User: A phenylalanine lies on a strand of the target site, alongside a leucine and a tyrosine. The target is a DUF6970 domain-containing protein from Hymenobacter.

Target sequence: MKRTLTLIMLGTLGLNACKKDEVTEDIPGCITQEVEAFTVNSTCKTTGLTTGASVKQYRFQNDLVYVFDEGSCQAGFSLVYNQKCEGIGSLGGFAGSTKINGESFSKAEFMRTIWQN

Starting nanobody, numbered sequentially: QVQLVESGGGLVQAGGSLRLSCAASGNISNMVIYGWYRQTPGSQRELVATIERFAGGPAGNTNYVDSVKGRFTISGDNAKNTVYLQMSSLKPEDTAVYYCNLLDLRRAPPRSEDYWGQGTQVTVSS

Here is the predicted structure of the unmutated complex.
């Protein structure tokens, strides 16, 4: 009984078991940090309320991307980050941007909401 | 901090071409939006074109107002921290002072700072 479990954990399969058990959200830690900064540094409300602001995950061009939307308080402008937490473009705003990396973001597949105000 | 210097303005006949340059210097982040704006006396500045320079974005997304689409092209030279506005098929109504803008986005919105150049005059004669 105990010897079998010890051998399995040490010898052959510890790598996969550890990875699967620890990555249930599949959200990069740097994105989590950006979400925390986003919620603290929003200028939407001085009272700490941000109407309509959100962070959403999309699949776009065979990758996961994160759209940080300021909601109604920042002229409808969003920043888009990749899995490496690099900014890859903006949506909306003064120019009404609709494209990221040369392709319409309307083709992106919504995956989940990371944070919603 | 950040300084912007426009150049390349001047007098040109209708149908002609000019290339404006905007050289940026100072502490510029890896998430910026350059813009060209123009202004005539008695009016507010209006957007002409933008180019994004984000570290994760390969070519930089560009946008134009309808009145200049097909005639103006915004581009950049990363090595020189310079953006250009190539203006072709110029019309008298393009006469204005052209300003370079840099919007520096250091963190998740709304953290940003605007910087403006001094402007360069473009005059299109008929």
């Amino acid at each position: 009984m105990k010897r079998t479990l010890t051998l399995i954990m040490l010898g052959t399969l510890g790598l996969n078991a550890c990875k699967k058990d620890e990555v249930t959200e599949d959200i990069p830690g740097c994105i989590t940090q950006e979400v925390e900064a986003f919620t603290v540094n929003s200028t939407c409300k001085t009272t700490g309320l941000t109407t309509g602001a959100s962070v959403k995950q999309y699949r776009f061009q065979n990758d996961l991307v994160y759209v940080f939307d300021e909601g109604s308080c920042q002229a409808g402008f969003s920043l888009v980050y990749n899995q490496k937490c690099e900014g890859i473009g903006s949506l909306g705003g003064f120019a009404g941007s609709t494209k990221i990396n040369g392709e319409s973001f309307s083709k992106a597949e919504f995956m989940r909401t990371i944070w919603q105000n | 901090q950040v300084q912007l210097v426009e150049s390349g303005g001047g007098l040109v006949q209708a149908g002609g071409s000019l290339r404006l340059s905007c050289a940026a210097s100072g502490n510029i982040s890896n998430m910026v939006i350059y813009g060209w704006y123009r202004q005539t006396p008695g009016s507010q500045r209006e957007l002409v074109a933008t180019i994004e320079r984000f570290a994760g974005g390969p070519a930089g997304n560009t946008n134009y107002v309808d009145s200049v689409k097909g005639r103006f092209t915004i581009s950049g030279d990363n090595a020189k921290n310079t953006v250009y506005l190539q203006m072709s098929s110029l019309k008298p109504e393009d006469t204005a002072v052209y300003y370079c803008n840099l919007l520096d986005l250091r963190r998740a919105p709304p953290r940003s700072e605007d910087y403006w150049g001094q402007g360069t005059q473009v005059t299109v004669s008929s």

What kind of evidence is there?

Expert: Every structure and binding change here is computed, not measured.

User: The binder's CDR3 residue P110 grazes target Q74. Does P110D improve binding?

Expert: No, predicted binding falls sharply, and no reliable pose emerges. Aspartate may be repelled by target E70, or loosen the loop.

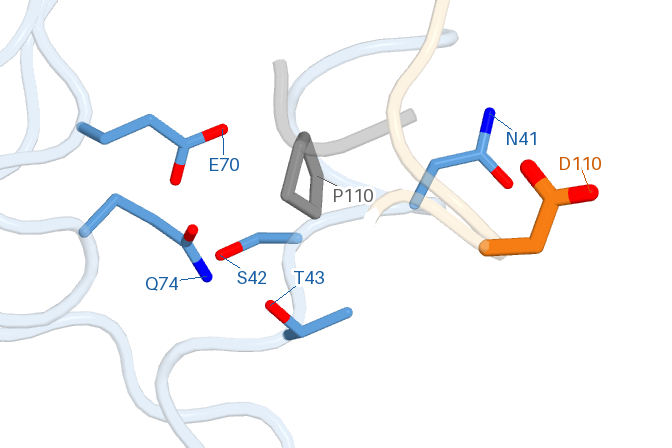
P110D overlaid on the earlier pose near target E70 and Q74, with the old side chain gray, the new orange and target residues blue. Only one of the repeated predictions is pictured each time, with dashes for its possible hydrogen bonds; the text goes by what most predictions agree on, which may be fewer bonds.

User: Binder M31 rests on target L79, Y81 and G87, P58 on target N101, and Y34 has no steady partner. Would M31N, Y34M and P58G together mature affinity?

Expert: No, they severely erode predicted affinity. The pose becomes uncertain, and no single substitution can be blamed.

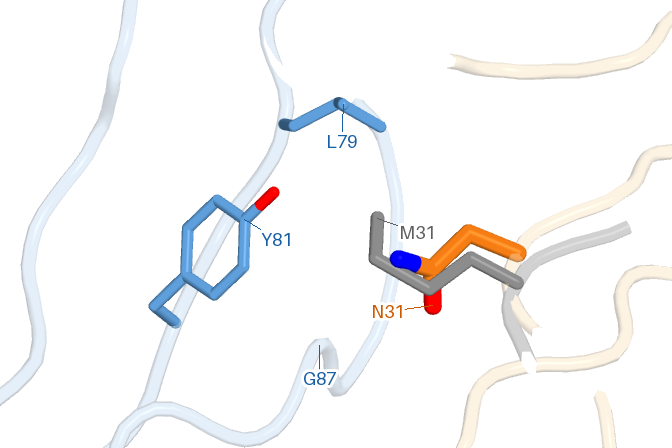
M31N beside target L79, Y81 and G87.

User: CDR2's T50 brushes target A95. Would I regret ordering T50Y?

Expert: Probably; modelled binding gets worse. Tyrosine packs against A95, but binder L47 loses that contact, suggesting the ring crowds its neighbor.

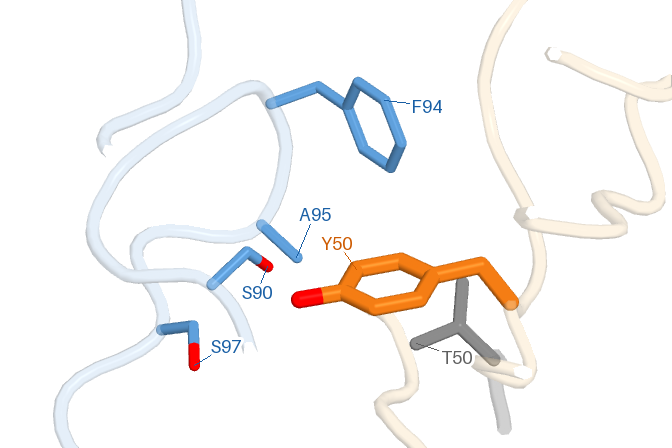
T50Y near target F94 and A95.

User: Binder G57 skims target G87 and I88, R111 skims target N41, and A108 has no lasting contact. Do G57S, A108P and R111N together help?

Expert: Yes, predicted binding rises, making this the current lead. S57 meets target I88 and hydrogen-bonds to N101, while P108 and N111 only graze target F38 and N41, respectively. The new bond or a stiffer CDR3 could be responsible.

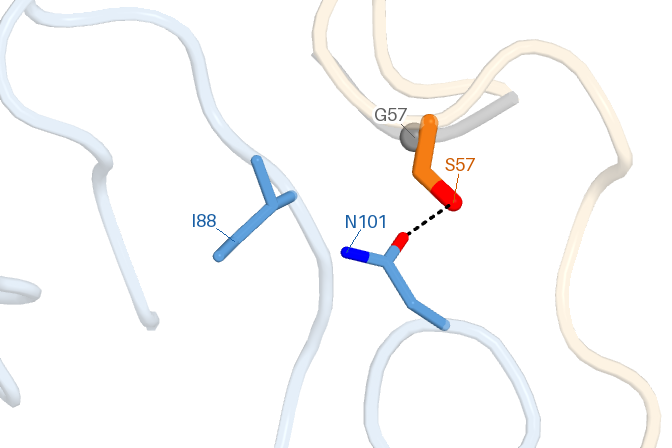
G57S beside target I88 and N101.

User: Is M31N alone affinity-maturing, given methionine's contacts with target L79, Y81 and G87?

Expert: No, computed affinity drops. Asparagine only brushes G87, and is probably too short and polar to cover the hydrophobic patch.

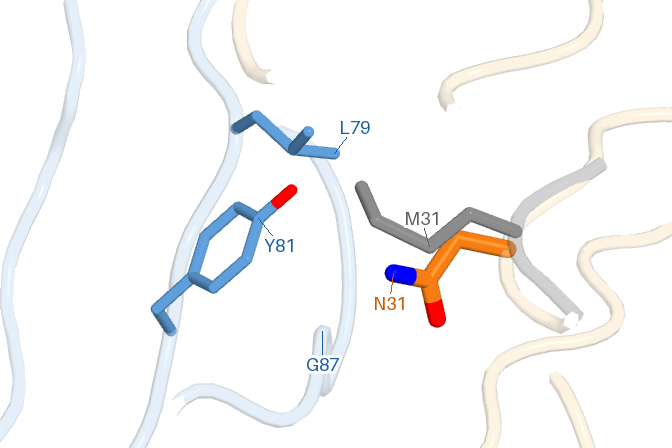
M31N with target L79, Y81 and G87.

User: Binder N111 hardly reaches target N41. Would I regret reverting it with N111R?

Expert: No, predicted binding improves, so the current lead now carries just G57S and A108P. Arginine forms a salt bridge with target E70, binder R106 gains one with target E34, and binder L103 meets target F77. Positive charge plausibly suits these acids.

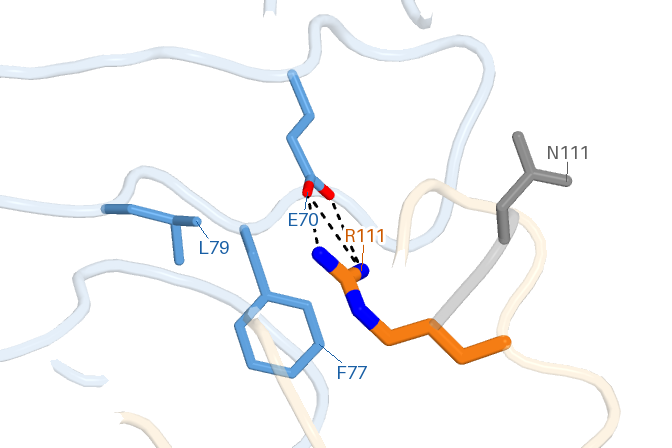
N111R near target E70, F77 and L79, with the old binder overlaid on the new pose.

User: CDR1's I33 sits against target F77. Does I33T bind better?

Expert: No, it is predicted to bind far worse, with no dependable pose. A smaller, polar side chain likely fits the ring poorly.

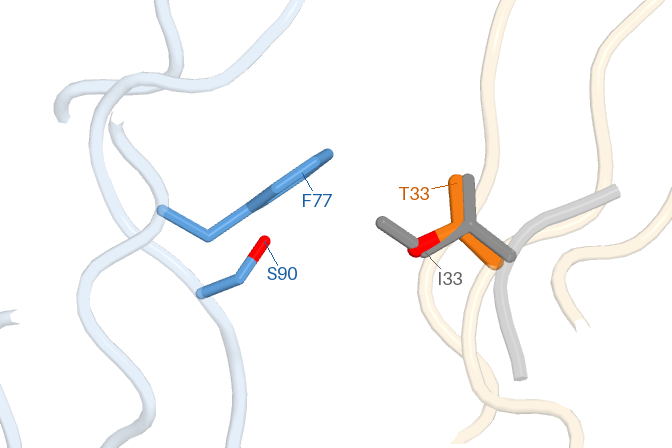
I33T overlaid on the earlier pose by target F77 and S90.

User: Binder P108 now leans on target N41. Would P108Y mature affinity?

Expert: No, it erodes modelled affinity. Tyrosine still meets N41, but binder L103 leaves target F77, so proline may help shape CDR3.

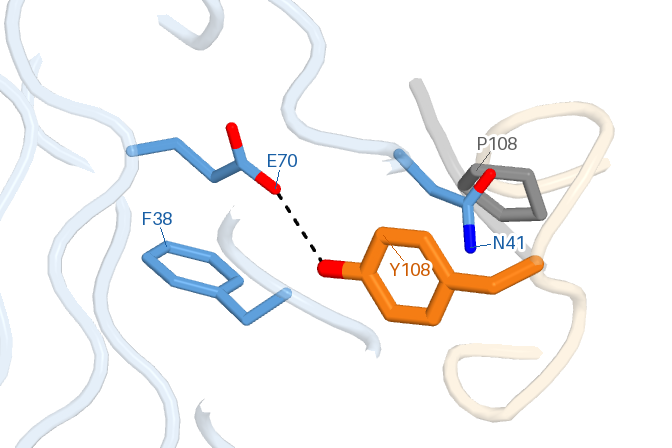
P108Y near target F38, N41 and E70.

User: Binder I33 touches target F77, L105 touches target F77 and L79, and R106 bonds with target E34 and Y81. Would I regret combining I33V, L105Y and R106K?

Expert: Probably; expected binding weakens. Y105 keeps leucine's partners, but V33 and K106 hold no steady contacts, and binder R107 takes over E34. Either loss might matter; the trial cannot separate the substitutions.

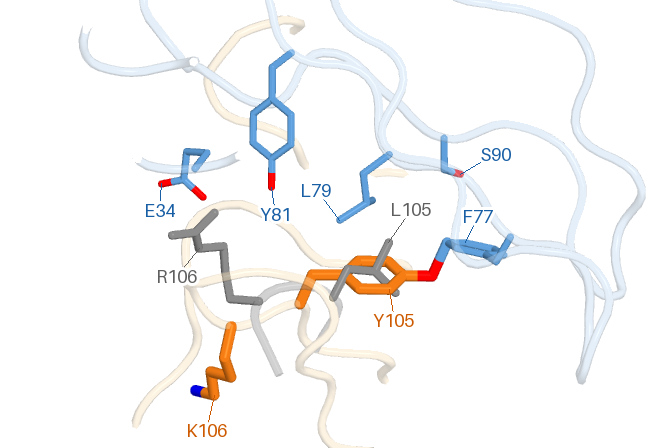
L105Y and R106K near target E34, F77, L79 and Y81.

User: CDR2's F54 lies along target G87, I88, G89 and S90. Does F54Y strengthen binding?

Expert: No, predicted binding falls steeply, and the pose is unresolved. A ring lying so close to the strand may leave no room for a hydroxyl.

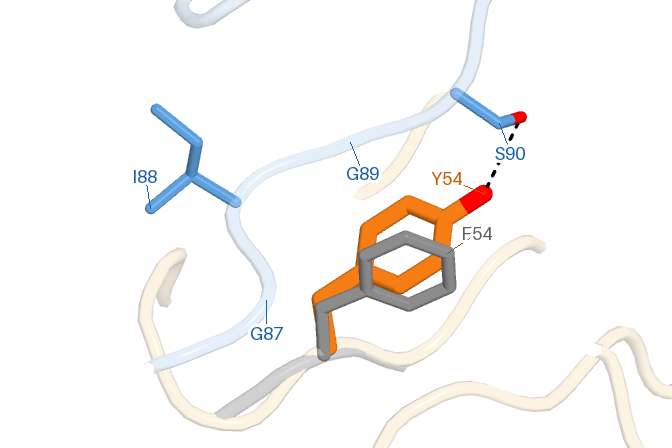
F54Y along target G87 to S90.

User: Binder R111 pairs with target E70. Is R111Y affinity-maturing?

Expert: No, computed affinity declines. The new residue packs against target E70, F77 and L79, with a backbone hydrogen bond to E70. That apparently cannot replace the charge, which asparagine also lacked.

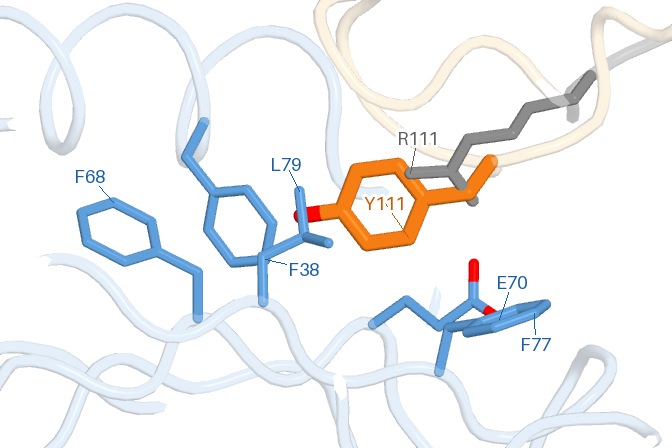
R111Y near target E70, F77 and L79, with the old binder overlaid on the new pose.

User: Back to binder F54, spanning target G87 to S90: would I regret F54H?

Expert: Probably; predicted binding gets much worse. Histidine retains only I88 and G89. Taken with tyrosine, this suggests the spot needs a wholly nonpolar ring.

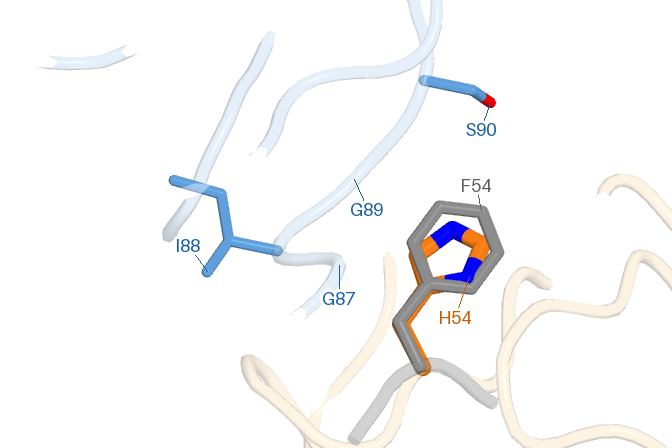
F54H along target G87 to S90.

User: Binder L105 nestles against target F77 and L79. Does L105F bind better?

Expert: Yes, modelled binding goes up, and this becomes the current lead. Phenylalanine keeps both partners, perhaps covering them more fully. Binder R107 replaces R106 at target E34, and binder N61 gains a hydrogen bond to target G102's backbone.

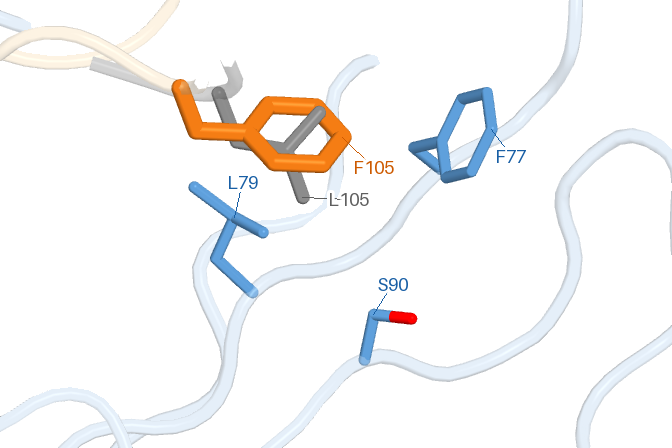
L105F beside target F77 and L79.

User: Binder I33 contacts target F77, E52 hydrogen-bonds to target S90, and P110 now rests on target F38 and N41. Would I33V, E52K and P110I together mature affinity?

Expert: No, predicted affinity suffers greatly, with no trustworthy pose. Lysine cannot accept glutamate's hydrogen bonds, a plausible cause, though nothing isolates it.

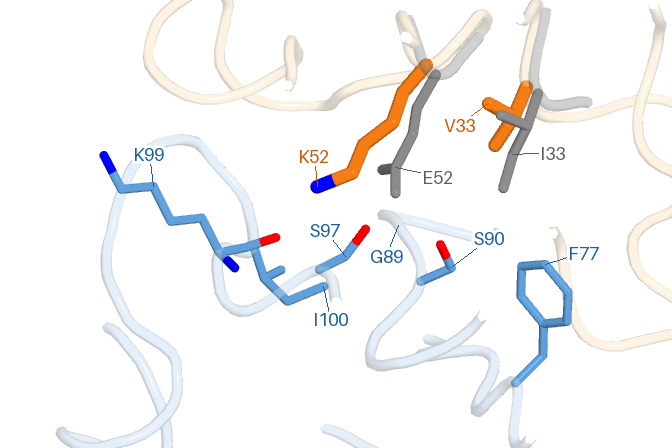
E52K and I33V overlaid on the earlier pose near target F77, S90 and K99.

User: Would I regret I33L, where the binder's isoleucine meets target F77?

Expert: Probably; computed binding is far worse, and no convincing pose forms. Leucine is just as large and greasy, so isoleucine's exact shape seems to matter.

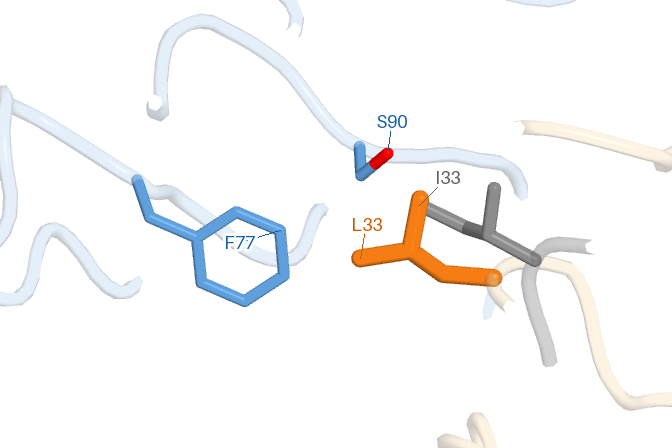
I33L overlaid on the earlier pose by target F77 and S90.

User: Binder P110 lies against target F38 and N41. Does P110L improve binding?

Expert: No, predicted binding stays about the same, and the current lead stands. Leucine touches target F38 and E70. Its tolerance suggests aspartate's problem was charge or polarity more than the missing proline.

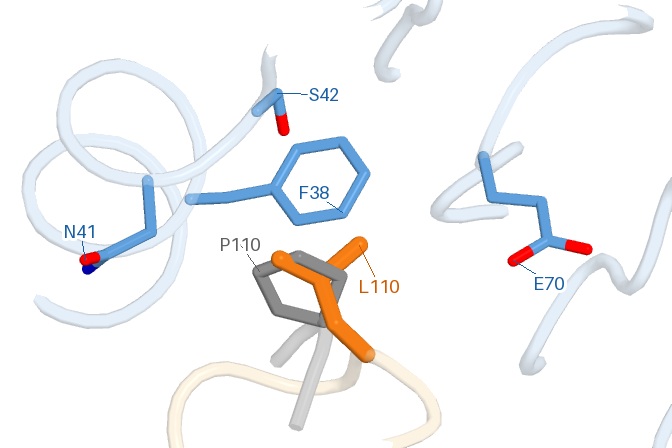
P110L near target F38, N41 and E70.

User: Which design is best overall, and what does this target want?

Expert: The best carries G57S, A108P and L105F, and is predicted to bind far better than the start, with a confidently modelled interface.

Final sequence: QVQLVESGGGLVQAGGSLRLSCAASGNISNMVIYGWYRQTPGSQRELVATIERFAGSPAGNTNYVDSVKGRFTISGDNAKNTVYLQMSSLKPEDTAVYYCNLLDFRRPPPRSEDYWGQGTQVTVSS

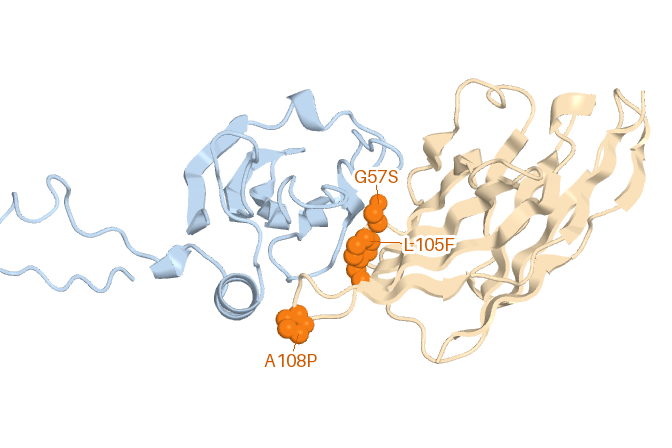
The final complex, target pale blue and binder pale orange, with changed side chains as orange spheres.

The predictions favor nonpolar cover for target F77, L79 and Y81, supplied by binder M31, I33, L103 and F105, with isoleucine specifically at 33. Along target G87 to S90 they favor phenylalanine at binder 54, flanked by hydrogen bonds from E52 to target S90 and from G56's backbone to target G87. Binder S57 bonds to target N101, though its benefit is never separated from P108's.

In CDR3 they favor prolines against the target helix around F38, with leucine tolerated at 110, and arginine facing target E34. Arginine is also preferred at binder 111, although its E70 salt bridge is absent from the final model.

They disfavor polar replacements at binder 31, 33 and 54, an acid at 110, and tyrosine at 50, 108 or 111.